The target is the antibiotic biosynthesis monooxygenase from the Pseudomonas aeruginosa group.

Target sequence: MPALNPASHVVSIRARRGQSQLLGQRLHALALLGRAVPGCLRYEVSQAGEDADLWLIHSAWSDEDALLAHLCGEAQRVFAEVLWQALAATLEIEERIL

Starting nanobody, numbered sequentially along the chain: EVQLVESGGGVVQPGRSLRLSCAASGFTFSDYYMHWVRQAPGKGLEWIGWISSRGRTAYNPSLKSLVTISRDDSTNTLYLQMNSLRAEDTAIYYCARAKGPLPFTSDSYWGKGTLVTVSS

Here is the predicted structure of the unmutated complex.
Amino acid sequence: MPALNPASHVVSIRARRGQSQLLGQRLHALALLGRAVPGCLRYEVSQAGEDADLWLIHSAWSDEDALLAHLCGEAQRVFAEVLWQALAATLEIEERIL
Amino acid sequence: EVQLVESGGGVVQPGRSLRLSCAASGFTFSDYYMHWVRQAPGKGLEWIGWISSRGRTAYNPSLKSLVTISRDDSTNTLYLQMNSLRAEDTAIYYCARAKGPLPFTSDSYWGKGTLVTVSS
Repeated sequence: MPALNPASHVVSIRARRGQSQLLGQRLHALALLGRAVPGCLRYEVSQAGEDADLWLIHSAWSDEDALLAHLCGEAQRVFAEVLWQALAATLEIEERIL
Repeated sequence: EVQLVESGGGVVQPGRSLRLSCAASGFTFSDYYMHWVRQAPGKGLEWIGWISSRGRTAYNPSLKSLVTISRDDSTNTLYLQMNSLRAEDTAIYYCARAKGPLPFTSDSYWGKGTLVTVSS
């Protein structure tokens, strides 16, 4: 069984006050697009524990090239939109795991 | 302090080529990903591409055949070559410094932009 080098990616996004629900809607729409990308193994959007304003995207990919294709495509557009529309206050890449 | 100054914009006819420059100062240019991003009038931001600290490039797939990004670490200058310009390429073009392959993080630093108008 060949060993794959899957890539894992976490993005944290803090909503501006009063915008968490709309931000969540936009991130869930992105997750739908992300799951359709070849090489996507998992794409989850969740709120971080008790903090309703902190959203996390966890994604897992069959290889790094698949992850980068997503990041250079639809993810960039959505991230730009949520910042420009003042839905998000911060957006950070937290880690790459695996 | 940190500065990014774009230049080379102006009015250009469709079908022509144009090279933009971004002069960087106030930080160690060679340590960063550098990005080009544009914003057409009344539209959102569109990422064009990046060049890594080691010179590797990646491009927005819709623009890949039309643009080339390069850097000159000895002069702290980032370049964008654009070919076969069209009216829809009219935009403000920004350079941005970032830690990695996404320019839209809260710790990115952006220049003020240079306007390119493609008009006959």

Every structure and effect described here comes from computational prediction, not from measurement.

The first variant is Ser106Ala, and the model says it weakens the interface relative to the starting design, our initial reference. Ser106, in the binder's CDR3 loop, lies against target Thr90, pairs its backbone with that of Leu91 and hydrogen-bonds to Glu92. The alanine variant cannot be placed reliably on the target, so the missing hydroxyl is a plausible cause but only an inferred one.

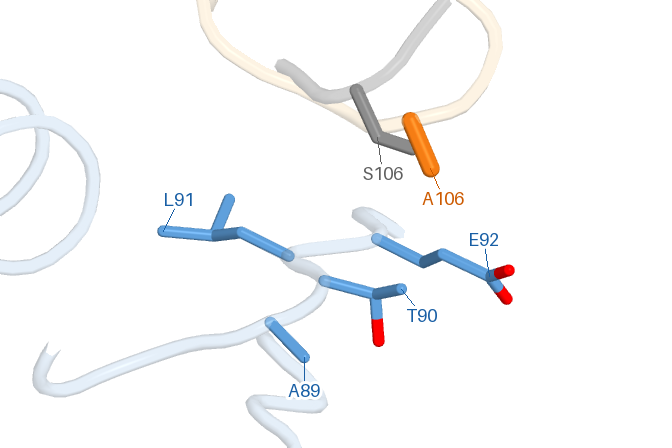
Ser106Ala, with the old side chain in gray, the new one in orange and target Ala89, Thr90, Leu91 and Glu92 in blue. Each close-up shows one of several predicted models, with close polar atoms joined by dashes; the description keeps to bonds found in a majority of the models.

Phe104Leu is evaluated next, and the prediction for binding is unfavorable. This CDR3 phenylalanine rests on Gln76 and Ala80, one turn apart on a target helix. Leucine is still hydrophobic, but no convincing complex emerges with it, perhaps because a smaller, branched side chain covers the helix less well than a flat ring.

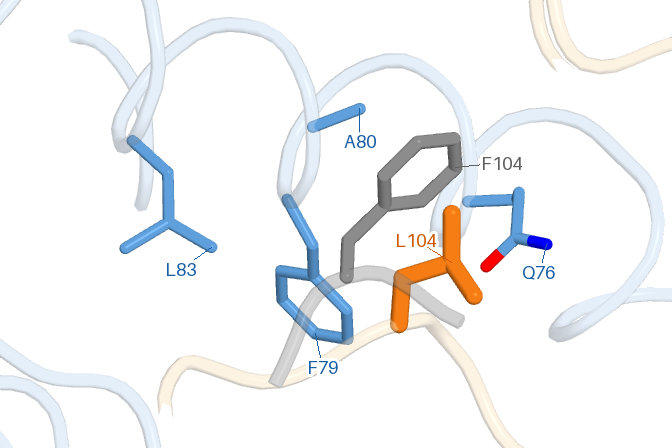
Phe104Leu beside target Gln76, Phe79, Ala80 and Leu83.

Should Thr105Val + Ser106Pro be adopted, the target is expected to be held more weakly. Both original CDR3 residues contact Leu91 on a target strand. Valine removes the threonine hydroxyl, while proline removes the serine's hydroxyl and amide hydrogen and restricts the backbone. The binding mode becomes uncertain, and either mutation could be responsible.

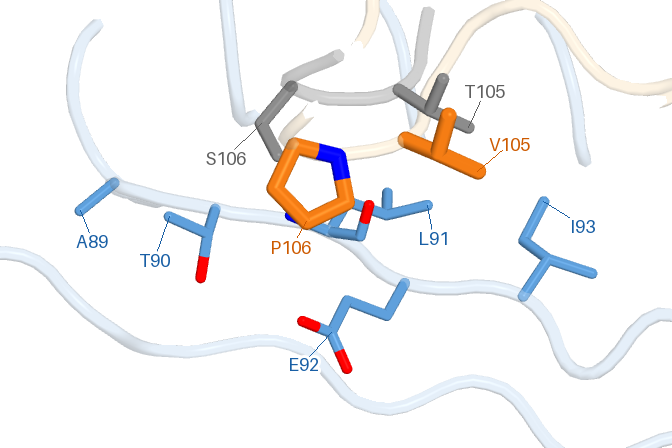
Thr105Val + Ser106Pro along target residues Ala89 to Ile93.

With Leu102Trp + Phe104Ser, the model again reports a weaker interface. Leu102 of CDR3 sits in a hydrophobic patch formed by target Leu71, Phe79 and Ile93. Tryptophan may be too bulky there, and serine gives up the ring at 104, but without a dependable structure the two effects cannot be separated.

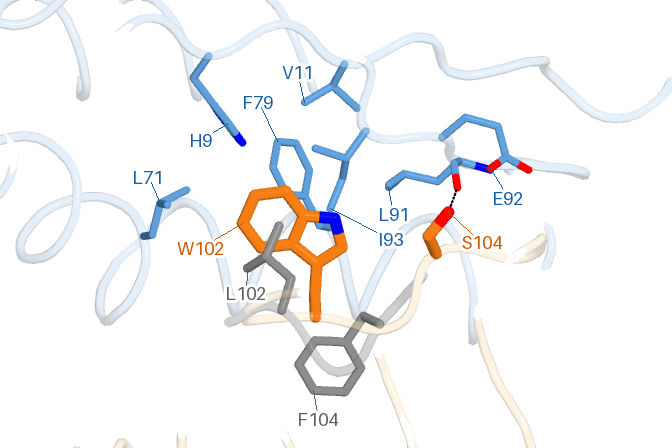
Leu102Trp + Phe104Ser among target residues including His9, Val11, Leu71, Phe79 and Ile93.

For Leu102Lys + Phe104Ile, the computed call on binding is unfavorable. Lysine brings a charge to the position that faces the hydrophobic patch, where burial would probably be costly, and isoleucine replaces the ring that meets the helix. The variant has no settled orientation, and neither mutation can be singled out.

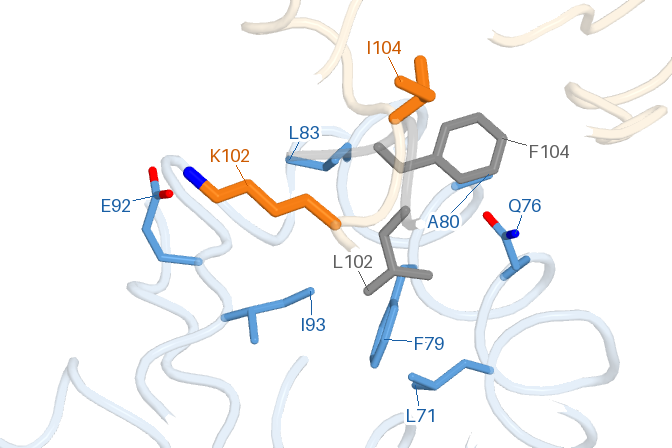
Leu102Lys + Phe104Ile laid onto the reference pose, near target Leu71, Gln76, Phe79, Ala80 and Ile93.

If Pro103Thr is adopted, the predicted hold on the target loosens. Pro103 of CDR3 only grazes target Gln76, so its contacts do not explain why the threonine variant lacks a well-defined placement. The proline may help shape the loop between binder residues 102 and 104.

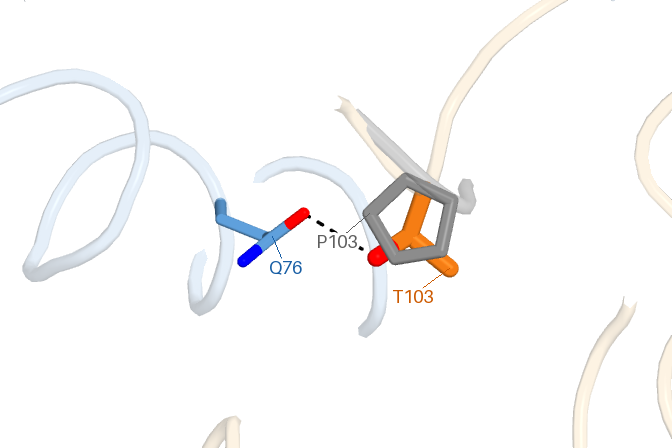
Pro103Thr next to target Gln76.

Asp107Tyr, the model says, weakens the interface. This CDR3 aspartate lies close to target Glu92, and removing one of two neighboring negative charges might seem helpful. Yet the tyrosine variant cannot be positioned with confidence. The contacts offer no explanation, though a large ring may simply be a poor fit at this point in the loop.

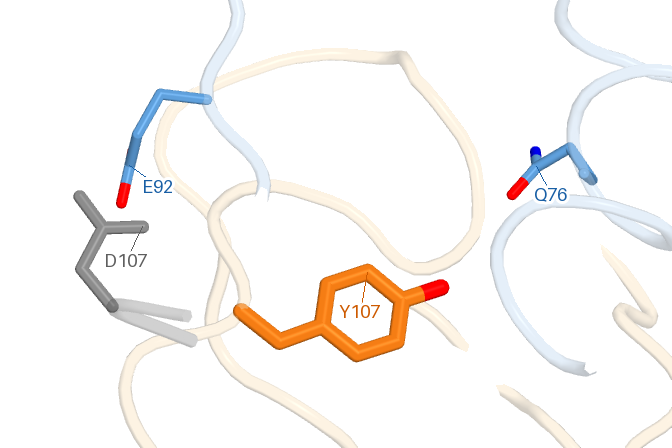
Asp107Tyr laid onto the reference pose, with target Gln76 and Glu92.

Trp50Ala + Ser106Arg is assessed for its effect on binding, and the prediction is unfavorable. Trp50, in the binder's CDR2, just brushes target Cys72. Arginine at 106 could in principle pair with target Glu92, but there is no trustworthy complex to show such a bridge. The cost could come from losing the indole, replacing the compact serine, or both.

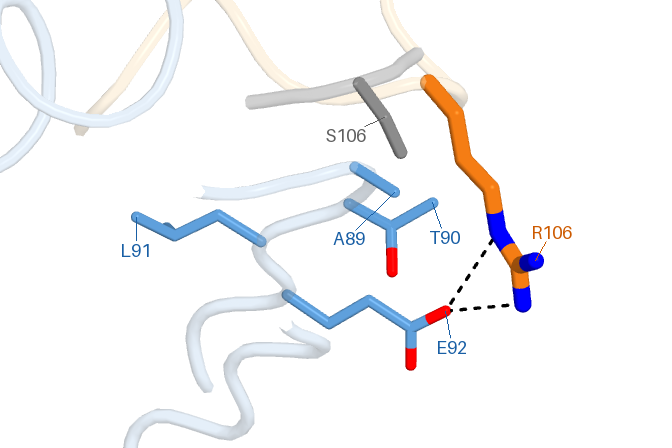
The Ser106Arg mutation beside target Ala89, Thr90, Leu91 and Glu92.

Should the binder take Trp50Ser + Ser106Asp, it is predicted to grip the target less firmly. The indole near target Cys72 is again removed, and this time an acid replaces the serine that bonds to Glu92. Repulsion is a reasonable suspicion, although the geometry is unresolved and the two mutations are confounded.

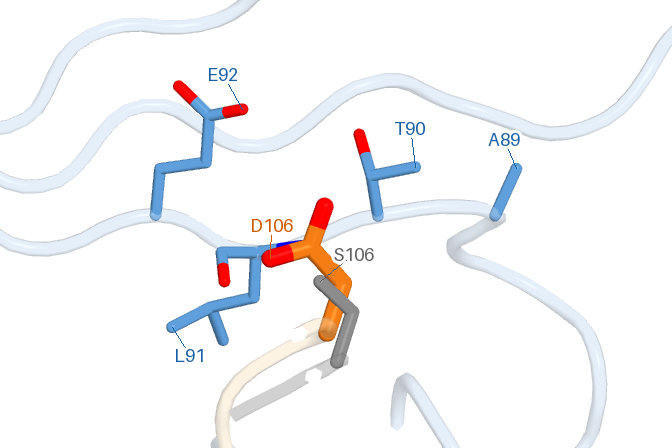
The Ser106Asp mutation with target residues Ala89 to Glu92.

Ser106Tyr on its own weakens the modelled interface. Tyrosine retains a hydroxyl but carries it much farther from the backbone, and no clear binding arrangement is found. Taken with the alanine result, this suggests that the site beside target Thr90 and Glu92 suits a side chain that is both small and polar.

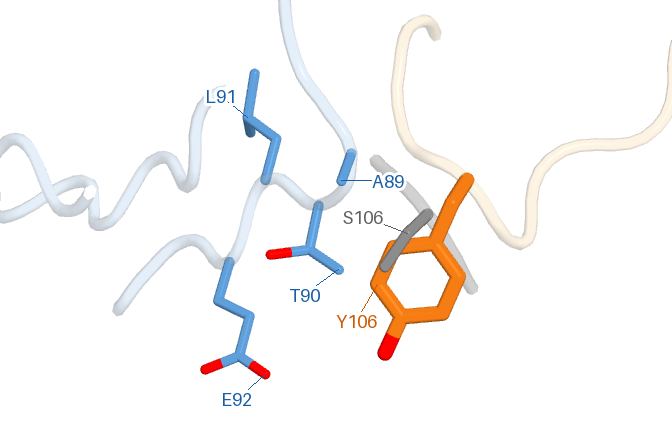
Ser106Tyr near target Ala89, Thr90, Leu91 and Glu92.

Phe104Ile is now evaluated alone, and the predicted effect on binding is unfavorable. Like leucine, isoleucine leaves the binder's placement in doubt, even with Leu102 intact. An aliphatic side chain appears to be a poor substitute for the ring against target Gln76 and Ala80. The starting design remains the reference.

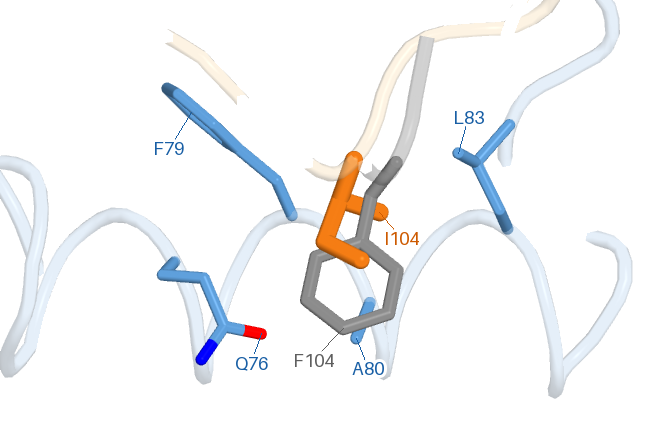
Phe104Ile with target Gln76, Phe79, Ala80 and Leu83.

Should Phe104Tyr be adopted, the target is predicted to be held far more tightly. Tyrosine keeps the ring's contacts with target Gln76 and Ala80, extends them to Phe79 and Leu83, and adds a hydrogen bond to Gln76. Next door, binder Thr105 now reaches target Glu92 and Ile93. A ring with a polar tip seems well matched to this largely hydrophobic helix face bordered by a glutamine. The variant becomes the reference.

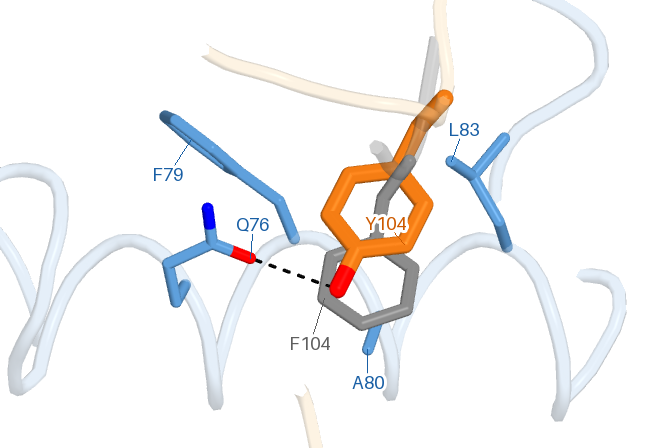
Phe104Tyr against target Gln76, Phe79, Ala80 and Leu83.

According to the model, Tyr59Leu leaves the interface about as strong as in the new reference. Tyr59 of CDR2 makes only glancing contact with target Cys72, and leucine makes no consistent contact with the target, so there is apparently little to lose here. The mutation is not carried forward.

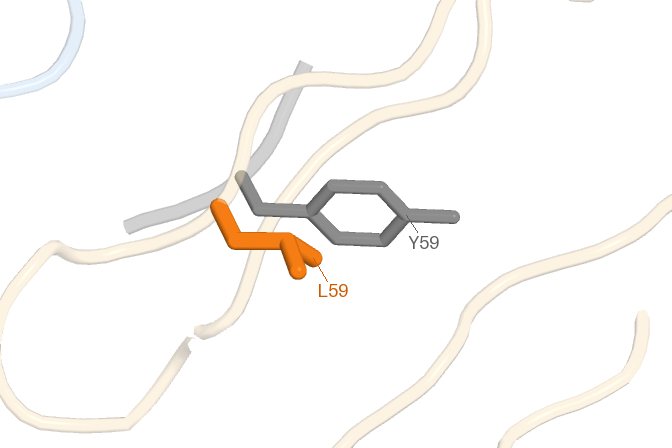
Tyr59Leu, with no target residue close enough to be drawn.

When Tyr104Ser is evaluated, the computed call on binding is strongly unfavorable. Tyrosine spans the target helix from Gln76 to Leu83, whereas the serine variant yields no credible complex. Both residues have a hydroxyl, so that group probably helps only when an aromatic ring positions it and supplies the packing. Tyr104 stays.

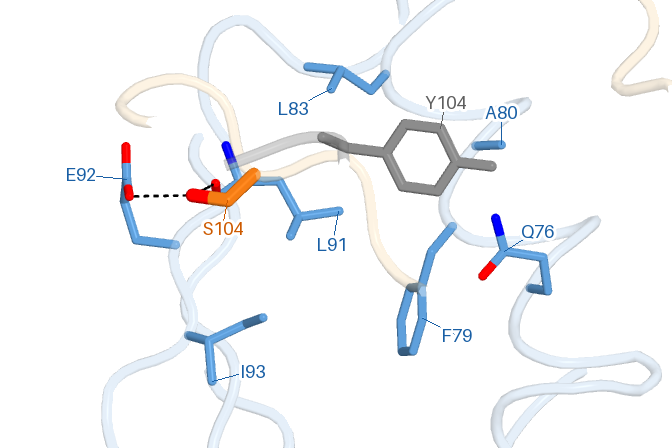
Tyr104Ser with target Gln76, Phe79, Ala80, Leu83 and Leu91 to Ile93.

With Ser52Asn + Leu102Ile in place, the expected hold on the target is tighter. Position 52, in CDR2, has no persistent target contact as either residue. Leu102 in the current reference touches target Gln76, Phe79 and Ile93; isoleucine keeps these and adds Leu71, while binder Trp50 settles against target Cys72. The contacts point toward a better fit for the β-branched isomer, but an indirect contribution from Asn52 cannot be excluded. Both mutations pass into the reference.

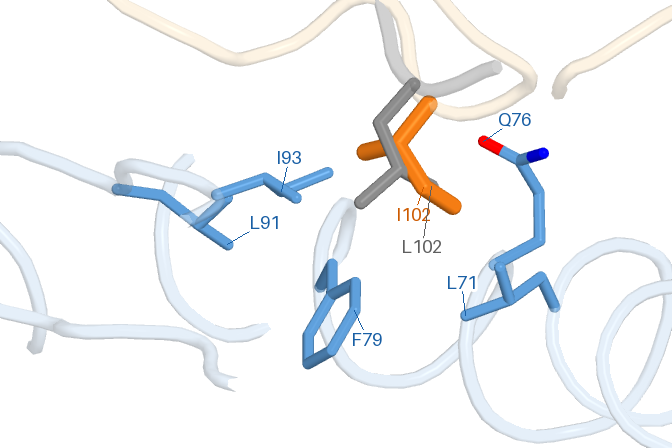
The Leu102Ile mutation among target Leu71, Gln76, Phe79, Leu91 and Ile93.

The model says Thr105Leu greatly weakens the interface. Leucine meets the same target residues as threonine, namely Leu91, Glu92 and Ile93, and binder Ser106 even gains a contact with target Thr90, so the contacts do not account for the loss. Threonine's compact shape, hydroxyl and preference for an extended backbone may matter alongside a strand.

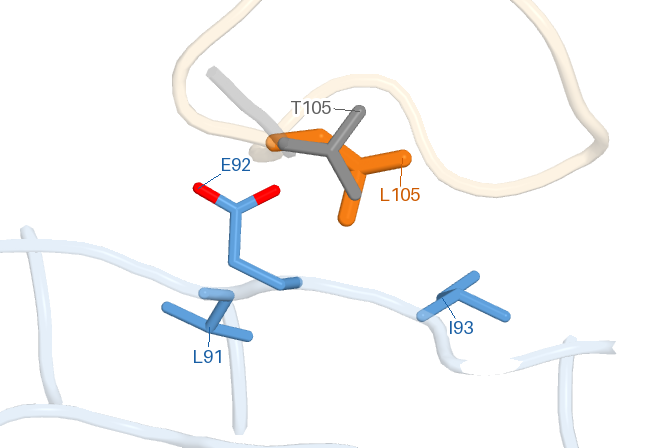
Thr105Leu along target Leu91, Glu92 and Ile93.

Trp50Pro is examined for its effect on binding, and the prediction is strongly unfavorable. Proline still touches target Cys72, but the interface rearranges around it. Binder Trp47 and Ala58 gain contacts with target Leu71 and Leu68, respectively, and binder Arg54 forms a salt bridge with target Glu64. Meanwhile, target Gln76 loses its hydrogen bonds to binder Tyr104 and the Pro101 backbone. Those bonds may be worth more than the added contacts, and proline may also distort the binder's own backbone.

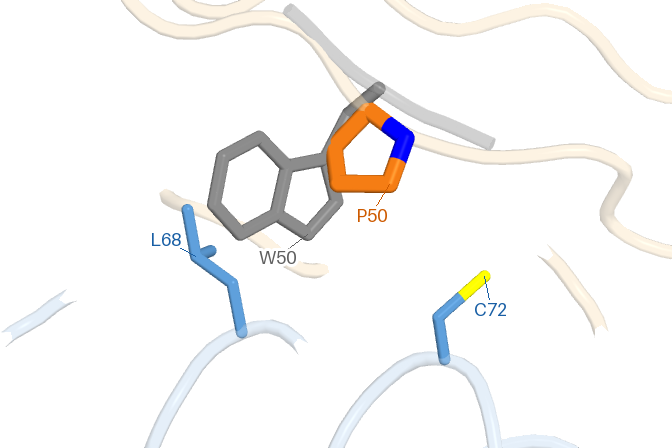
Trp50Pro near target Leu68 and Cys72, with the old binder laid onto the new pose.

Should Arg56Lys + Ser106Glu be adopted, the target is expected to be held more weakly. In CDR2, lysine preserves the arginine's salt bridge to target Asp65. Glutamate at 106 touches target Thr90 and pairs backbones with Leu91, but it trades the serine's hydrogen bonds to Glu92 for a negative charge beside that acid. This looks the likelier cause, although neither mutation is tested alone. The reference is unchanged.

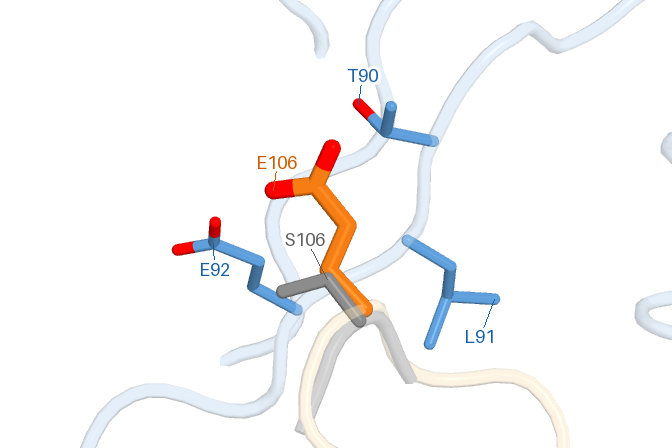
The Ser106Glu mutation beside target Thr90, Leu91 and Glu92.

The best design overall is therefore Ser52Asn + Leu102Ile + Phe104Tyr. It is predicted to bind far better than the starting nanobody, with moderate confidence in the modelled interface.

Final sequence: EVQLVESGGGVVQPGRSLRLSCAASGFTFSDYYMHWVRQAPGKGLEWIGWINSRGRTAYNPSLKSLVTISRDDSTNTLYLQMNSLRAEDTAIYYCARAKGPIPYTSDSYWGKGTLVTVSS

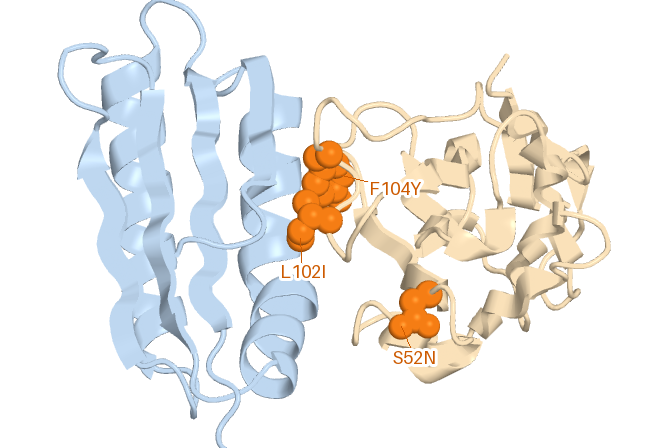
The whole final complex, with the target in pale blue, the binder in pale orange and the side chains that differ from the start as orange spheres.

For this target, the predictions favor a CDR3 that engages both the helical surface and the neighboring strand. The clearest preference is for tyrosine at binder position 104, lying across target Phe79, Ala80 and Leu83 and hydrogen-bonding to Gln76. Position 102 does best with a medium-sized aliphatic residue against target Leu71, Phe79 and Ile93, with isoleucine favored in the company of Asn52. Along the strand from Leu91 to Ile93, the binder's small hydroxyl-bearing Thr105 and Ser106 are preferred, and Pro103 is worth keeping, possibly for loop shape.

Around that core, binder Pro101 contacts target Leu68 and Leu71 and bonds through its backbone to Gln76. The binder's framework Trp47 and CDR2 Trp50 cover target Cys72, and its Arg56 pairs with target Asp65.

The predictions argue against losing the ring at 104, or placing leucine at 105, proline at 50, alanine or tyrosine at 106, or tyrosine at 107. Tryptophan or lysine at 102, and proline or a charge at 106, also fare poorly, though only tested alongside other mutations. What the predictions reward here is modest change that preserves the hydrophobic packing and the hydrogen bonds to target Gln76 and Glu92.